# Mutating a nanobody against a DUF6471 domain-containing protein

The starting design is a 117-residue nanobody (VHH) that holds its target, a DUF6471 domain-containing protein from Chitinibacteraceae, mainly through CDR2. All structures and binding effects here are computational predictions, not measurements.

Target sequence: MEEPQESVNNEKKKQRQIAEDWEQHAKRILKAELVLSGMTYQVLANKLADMGIKDSPTAIANRISRGKFSFAFFLQCMAAMEVAEIQLKENRLSGPYSALSGLR

Starting design: QVQLVESGGGLVQAGGSLRLSCAASGITGIIASMAWYRQDPGKQRALVARIFYYGNTEYDDSVKGRFTISRDNAKNTVHLQMNSLKPEDTAVYYCNAVRAKDGTEYWGQGTQVTVSS

Predicted complex (target, then binder):
């Protein structure tokens, strides 16, 4: 028995919203580490380039802003910032993050 | 309820050393950065040194090599070791802290540093 087209569309919208919520979560985590490290996107780009990872500061900012970056990219950023450990639990979500006023 | 309490200022002869300390209390969450600013009469406060949560630092060019900033994240304290002091280092020094969550800045009351020739 096939599902109605409207029901399939509603399920797709639900799945897209869930993905967007997690993408925002990933963005907040990575941006929080930038704030705690005191890095600009230019400095991050320079450090990534020293590791052989060539992206412009604008490309890096856009990738982070979308929250769709790979875990490998996340690890590259953590290495560039020399961050060995992060917390992913609920207390981390109430911990460090910027209102973005100091991050360009 | 937020307090930044500064100490360690005073009078010292040129070539001497002072260690400034600041303890922050009442700030909820993580302090993204702590810093020392100086203020000369009739001027805006100017950054002297800043240290971020993970230990990265920024220094004004005039103090590089002479001043060292450090922080203890567990105690929310920041220190400024001031070596090879010069008369031009004379100023009121202010502790600054920035809350990571929303970027709110907090300031201490200021401590006088006077370097006599």
């Amino acid at each position: 028995m096939e599902e109605p087209q409207e029901s399939v569309n509603n399920e797709k919208k639900k799945q897209r919203q869930i993905a967007e919520d997690w993408e925002q979560h990933a963005k907040r985590i990575l941006k929080a580490e930038l704030v705690l490290s005191g890095m600009t996107y230019q400095v991050l780009a320079n450090k990534l380039a020293d590791m052989g990872i060539k992206d412009s500061p604008t490309a890096i900012a856009n990738r982070i802003s979308r929250g769709k970056f790979s875990f490998a990219f996340f690890l590259q950023c953590m290495a560039a910032m020399e961050v060995a450990e992060i917390q992913l639990k609920e207390n981390r979500l109430s911990g460090p993050y910027s209102a973005l006023s100091g991050l360009r | 309820q937020v307090q930044l309490v500064e100490s360690g200022g005073g009078l010292v002869q040129a070539g001497g050393s002072l260690r400034l300390s600041c303890a922050a209390s009442g700030i909820t969450g993580i302090i993204a950065s702590m810093a020392w600013y100086r203020q000369d009469p009739g001027k805006q406060r100017a950054l002297v040194a800043r240290i971020f949560y993970y230990g990265n630092t920024e220094y004004d060019d005039s103090v590089k090599g002479r001043f060292t900033i450090s922080r203890d994240n567990a105690k929310n304290t920041v220190h400024l070791q001031m070596n090879s002091l010069k008369p031009e280092d004379t100023a009121v020094y202010y502790c600054n802290a920035v809350r990571a969550k929303d970027g709110t800045e907090y300031w201490g009351q200021g401590t006088q540093v006077t370097v006599s020739s």

Numbering is sequential along each chain rather than by antibody convention, and residues belong to the binder unless labelled as the target's.

The nanobody sits at the end of a target helix. Y53 and Y54 form backbone hydrogen bonds with target L36, against which I30 also packs. F52 covers target S37 and G38, and N56 bonds to the backbone of target S37. Each candidate is built on, and compared with, the baseline: the best design so far.

## 1. Y54W+A100P

Y54 hydrogen-bonds to target E33 and packs against target L36, S37 and V83; A100 grazes target L36. The candidate ranks far worse, with no reliable pose. Losing the hydroxyl or constraining CDR3 with proline could be responsible.

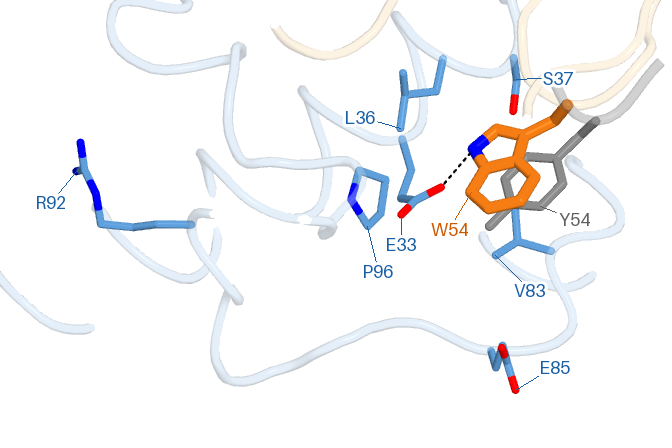
Y54W near target E33, L36 and V83, with the old side chain gray, the new one orange and target residues blue. Here and below, any dashes link polar atoms that lie close in one sampled model; a bond that most other predictions lack is treated as absent in the text.

## 2. A100L+K101Q

A100 only brushes target L36, and K101 target S94. The predicted effect is positive, and this becomes the baseline. L100 packs against target A32, V35 and L36, while Q101 makes only glancing contacts. Leucine probably covers a hydrophobic patch that alanine is too short to fill.

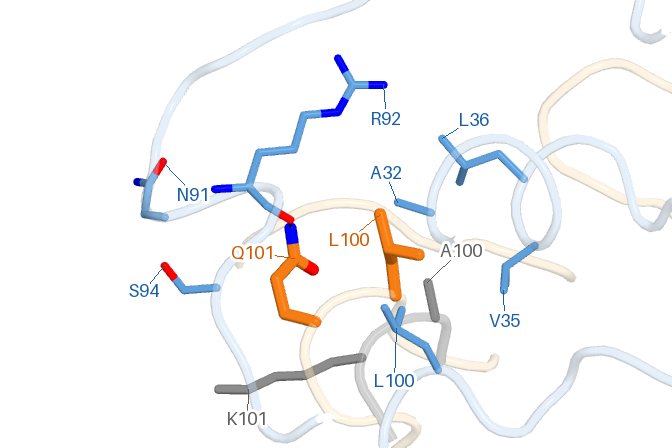
A100L+K101Q with target A32, V35, L36 and S94.

## 3. I30W+Y54K+D102M

I30 now rests on target R92, Y54 bonds to target E33, and D102 has no stable partner. This candidate is expected to be a weaker binder. The pose shifts, with W30 on target L36 and M102 on target G102. K54 forms a salt bridge with target E33 but loses target V83, suggesting that charge pairing alone is insufficient.

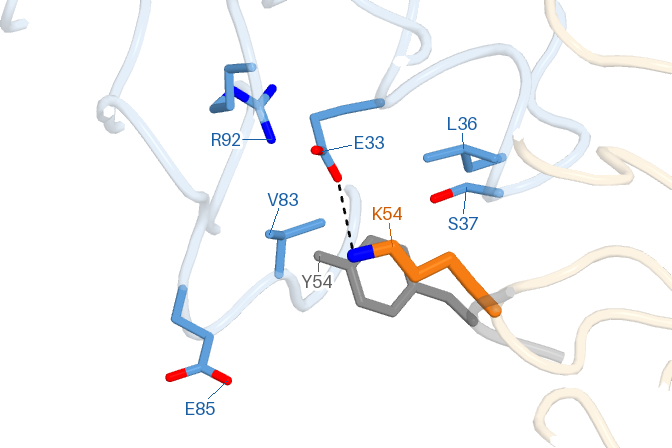
Y54K with target E33, L36 and V83.

## 4. N56Y+Q101E

N56 bonds to the backbone of target S37, and Q101 skims target N91 and S94–P96. By the model, the candidate is much less likely to bind. Y56 merely brushes target S37 and G38, and E101 has no lasting contact. The lost hydrogen bond is a plausible cause.

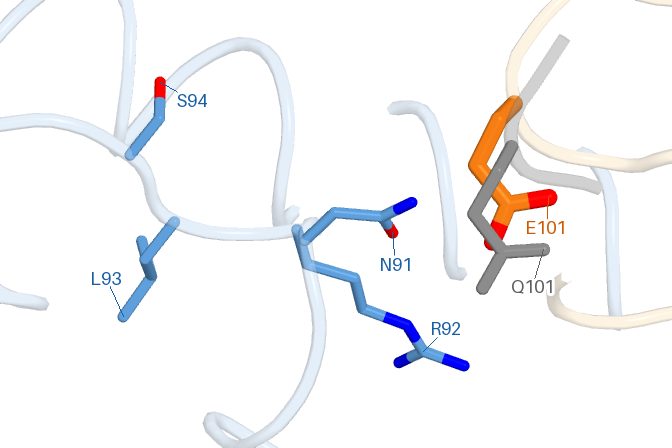
Q101E beside target N91–S94.

## 5. Y54R+D102S+G103S

Y54 bonds to target E33, D102 lacks a partner, and G103 grazes target A99. The candidate ranks better and replaces the baseline. R54 forms a salt bridge with target E33, keeps the packing on target V83 and reaches the backbone of target E85. Neither serine makes steady contact, so arginine's combination of charge and length is the likeliest explanation.

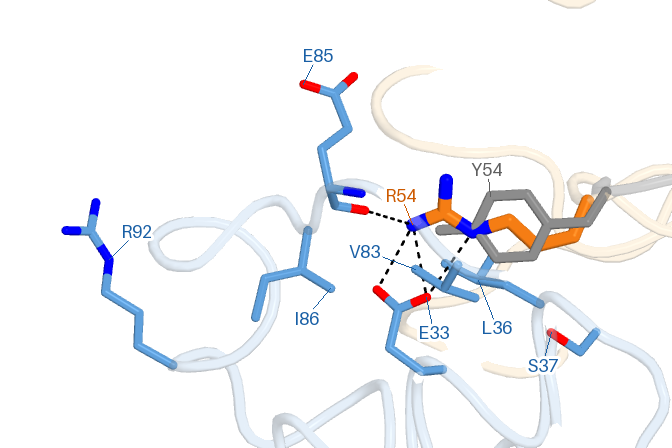
Y54R with target E33, V83 and E85.

## 6. I30F+F52S+N56D

I30 lightly touches target L36 and E90, F52 covers target S37 and G38, and N56 bonds to target S37. The predicted effect is strongly negative, and no dependable pose emerges. Serine probably leaves a gap, and aspartate cannot donate a hydrogen bond as asparagine can.

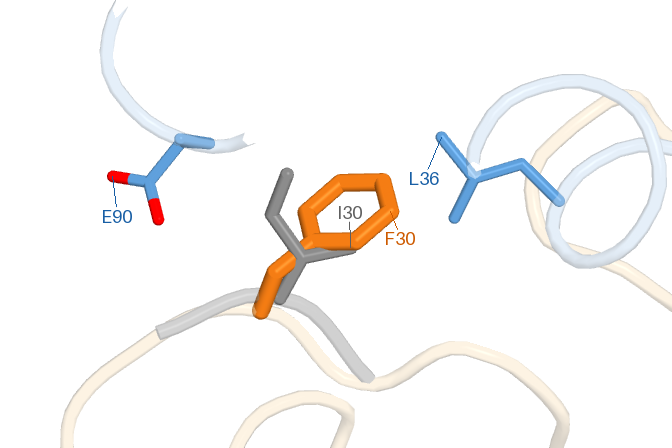
I30F, overlaid on the baseline pose, near target L36 and E90.

## 7. R54Y+Q101K+S103G

These mutations restore starting residues. R54 engages target E33 and E85, Q101 brushes target L93, and S103 has no partner. A much weaker binder is expected. K101 gains contacts with target L93 and S94, but Y54 trades the salt bridge for a hydrogen bond and loses target E85, consistent with arginine mattering here.

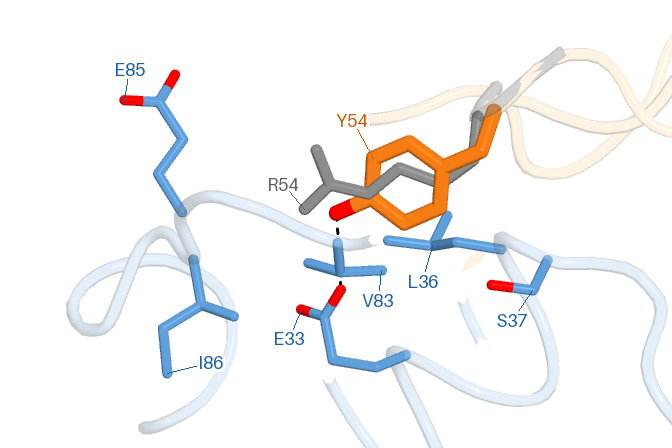
R54Y with target E33, V83 and E85.

## 8. S33N+E58D+T104P+E105D

None of the replaced residues contacts the target steadily. By the model, the candidate is more likely to bind, and it becomes the baseline. Among the new residues only D58 engages, forming a salt bridge with target R104. The shorter acid may place its charge better, though the other mutations could help indirectly.

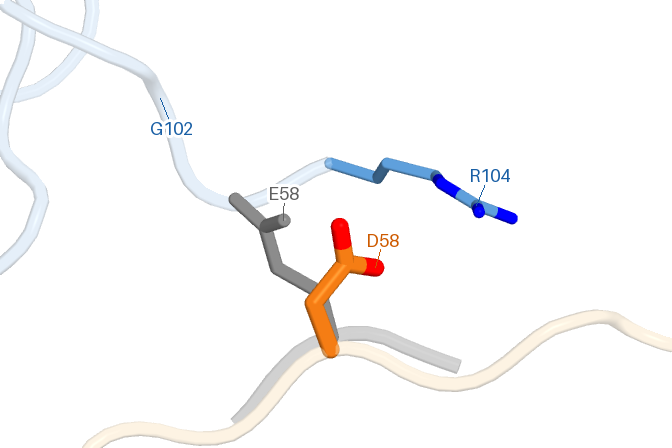
E58D with target G102 and R104.

## 9. F52L+T57D+L100V+S102N

In this baseline, F52 also packs on target L103, which T57 grazes. L100 covers the hydrophobic patch and target Y97, and S102 shares a backbone hydrogen bond with target P96. The candidate ranks far worse and has no trustworthy pose. Smaller side chains at 52 and 100 may underfill the interface.

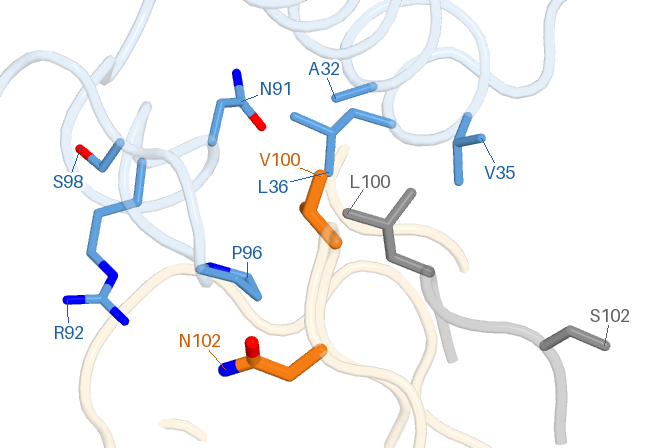
L100V+S102N with target A32, V35, L36 and P96.

## 10. Y53E+N56V+D58G+Y59W

Y53 packs on target L36, N56 bonds to target S37, and both D58 and the Y59 backbone hold target R104. The predicted effect is sharply negative, leaving the pose uncertain. Valine and glycine cannot make the old polar side-chain contacts, which may explain the decline.

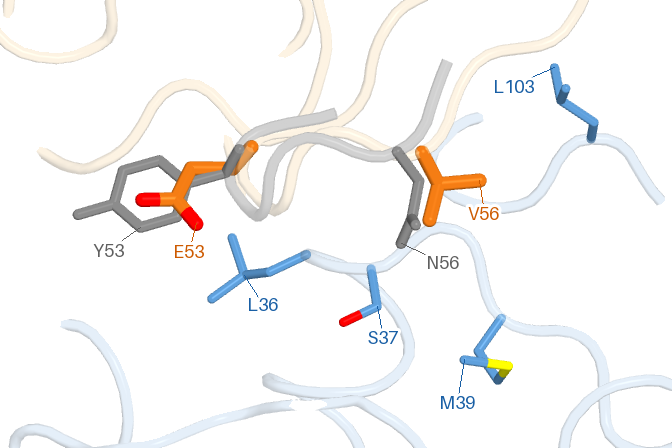
N56V+Y53E with target L36, S37 and L103.

## 11. Y53L+Q101L

Y53 lies against target L36, and Q101 against target L93. This is expected to be a far weaker binder. L53 keeps its packing and backbone bond, but the pose moves and L101 loses contact. These changes do not clearly explain so large a drop.

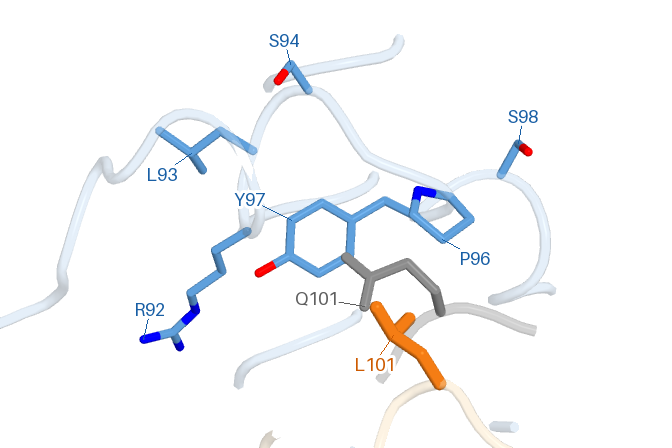
Q101L near target L93, S94 and P96.

## 12. A32S+Y53R+V98F+L100P

A32 brushes target V35 and L36, Y53 packs on target L36, and V98 grazes target S98, whose backbone pairs with that of L100. The model finds binding far less likely and offers no convincing pose. Proline lacks both leucine's reach and a backbone NH, making it one suspect.

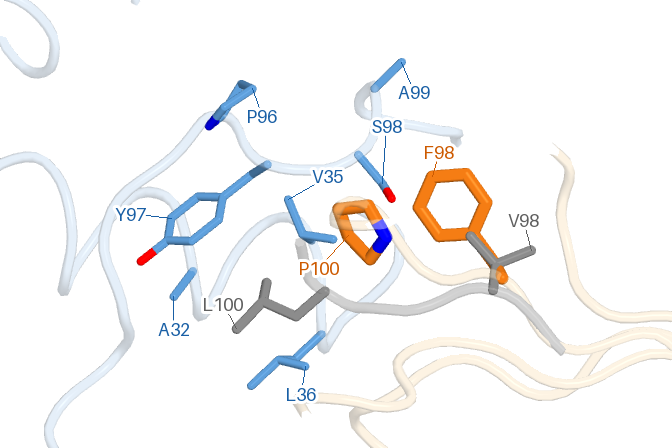
L100P+V98F, overlaid on the baseline pose, with target V35, L36 and S98.

## 13. R54D+S102G

R54 pairs with target E33, despite lying near the like-charged target R92; S102 rests on target P96. The candidate ranks much worse, without a settled pose. Aspartate would probably repel target E33, and glycine may loosen CDR3.

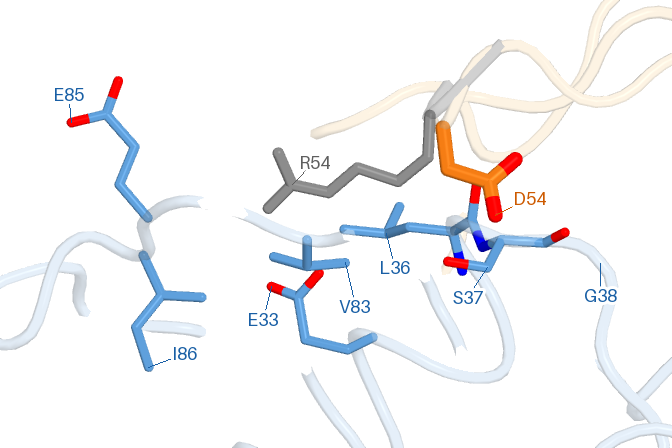
R54D, overlaid on the baseline pose, with target E33, V83 and E85.

## 14. A32L+D58Q+Y59F

A32 lightly touches target V35 and L36, while D58 and Y59 bind target R104. The predicted effect is large and negative, with no reliable placement. Glutamine cannot form the salt bridge, and leucine may crowd the helix.

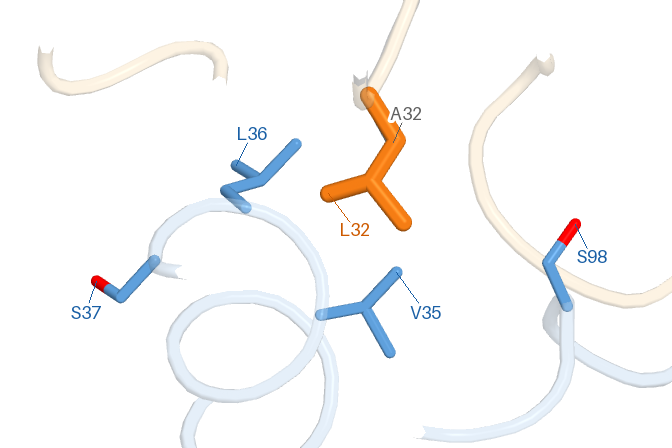
A32L, overlaid on the baseline pose, beside target V35 and L36.

## 15. F52I+R54K+T57I

F52 spans target S37, G38 and L103, R54 pairs with target E33, and T57 skims target L103. A much weaker binder is expected, and its pose is unresolved. The positive charge survives, so losing the flat ring or arginine's broader hydrogen-bonding group may be the cost.

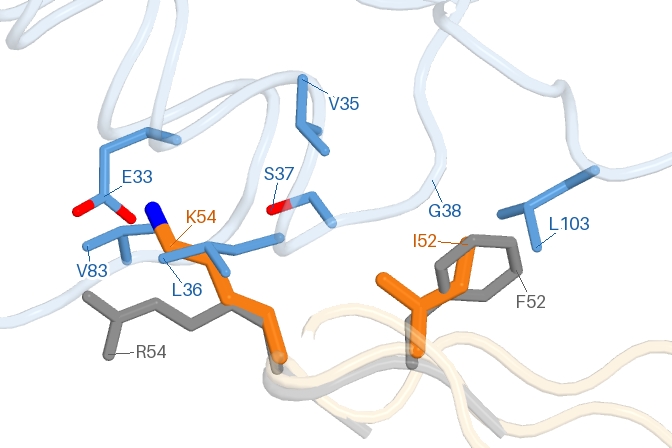
R54K+F52I, overlaid on the baseline pose, with target E33, S37, G38 and L103.

## 16. I30L+R54N

I30 grazes target L36, E90 and R92, while R54 reaches target E33 and V83. This candidate ranks far worse, with no credible pose. As I30L is conservative, the short, neutral asparagine seems the likelier cause.

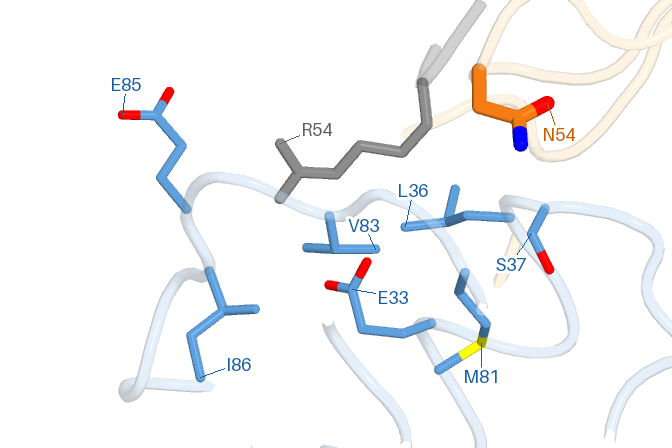
R54N with target E33, L36 and V83.

## 17. D58P+R99Y

D58 pairs with target R104, and the R99 backbone bonds to target S98. The predicted effect is negative. The pose shifts and neither new residue keeps a stable contact, so the loss probably reflects one or both of these missing links.

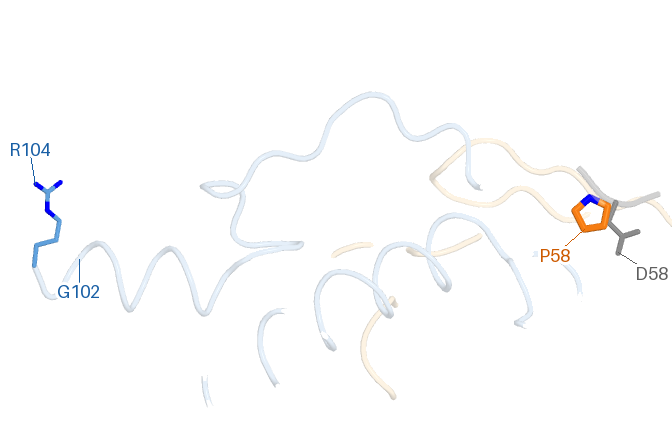
D58P with target G102 and R104.

## 18. F52L+Y53R+T57S+S102R

F52 and Y53 pack along target L36–G38, T57 brushes target L103, and S102 meets target P96. By the model, binding is much less likely, and the pose is unreliable. Removing both aromatic rings may weaken the central packing.

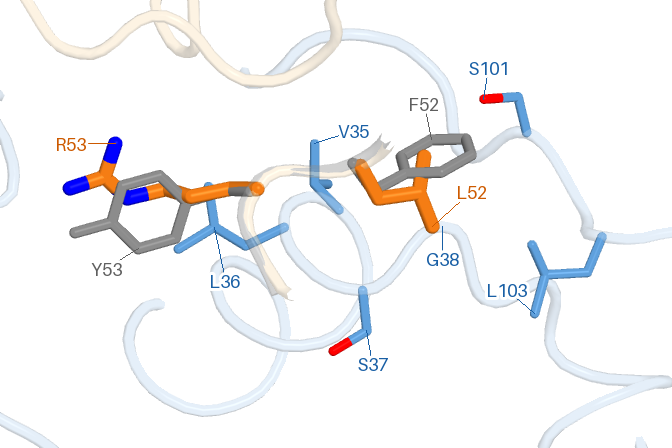
F52L+Y53R, overlaid on the baseline pose, with target L36–G38 and L103.

## 19. R54T+L100W+S102I

R54 holds target E33, L100 fills the hydrophobic patch, and S102 lies on target P96. The candidate ranks far worse and yields no dependable pose. Threonine forfeits the salt bridge, and tryptophan may be too bulky.

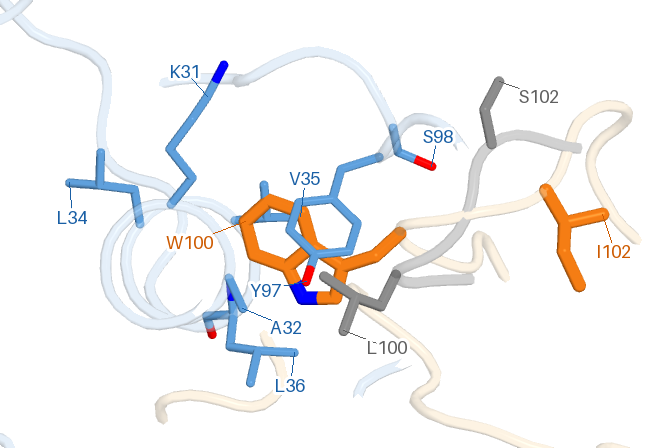
L100W+S102I, overlaid on the baseline pose, with target A32, V35, L36 and Y97.

## What the predictions favor

The best design is candidate 8, which also carries the mutations of candidates 2 and 5. It ranks far better than the start, and its interface is predicted with confidence.

Final design: QVQLVESGGGLVQAGGSLRLSCAASGITGIIANMAWYRQDPGKQRALVARIFYRGNTDYDDSVKGRFTISRDNAKNTVHLQMNSLKPEDTAVYYCNAVRLQSSPDYWGQGTQVTVSS

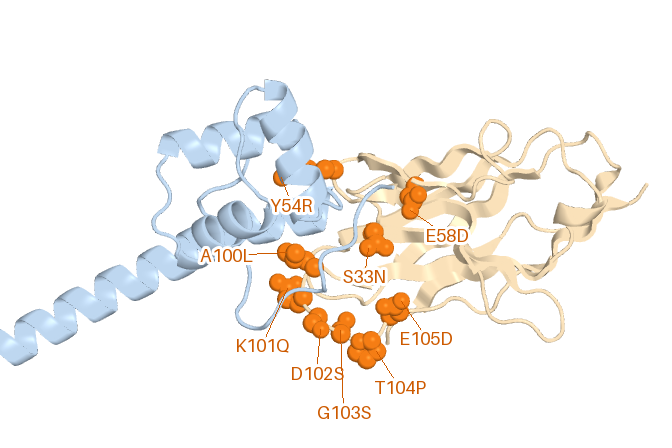
The final complex, with the target pale blue, the binder pale orange and mutated side chains as orange spheres.

Because mutations always come in groups, preferences at single positions are inferences. The predictions favor gripping the helix around target L36 with both CDR2 and CDR3. In CDR2, this means aromatic rings at 52 and 53, arginine at 54 for target E33, asparagine at 56 for the backbone of target S37, and aspartate at 58 for target R104. In CDR3, they favor leucine at 100 over target A32, V35 and L36, with Q101 against target L93 and a small S102 on target P96.

They argue against removing those rings, replacing R54 even with lysine, neutralizing D58, or putting proline or a much smaller or larger side chain at 100.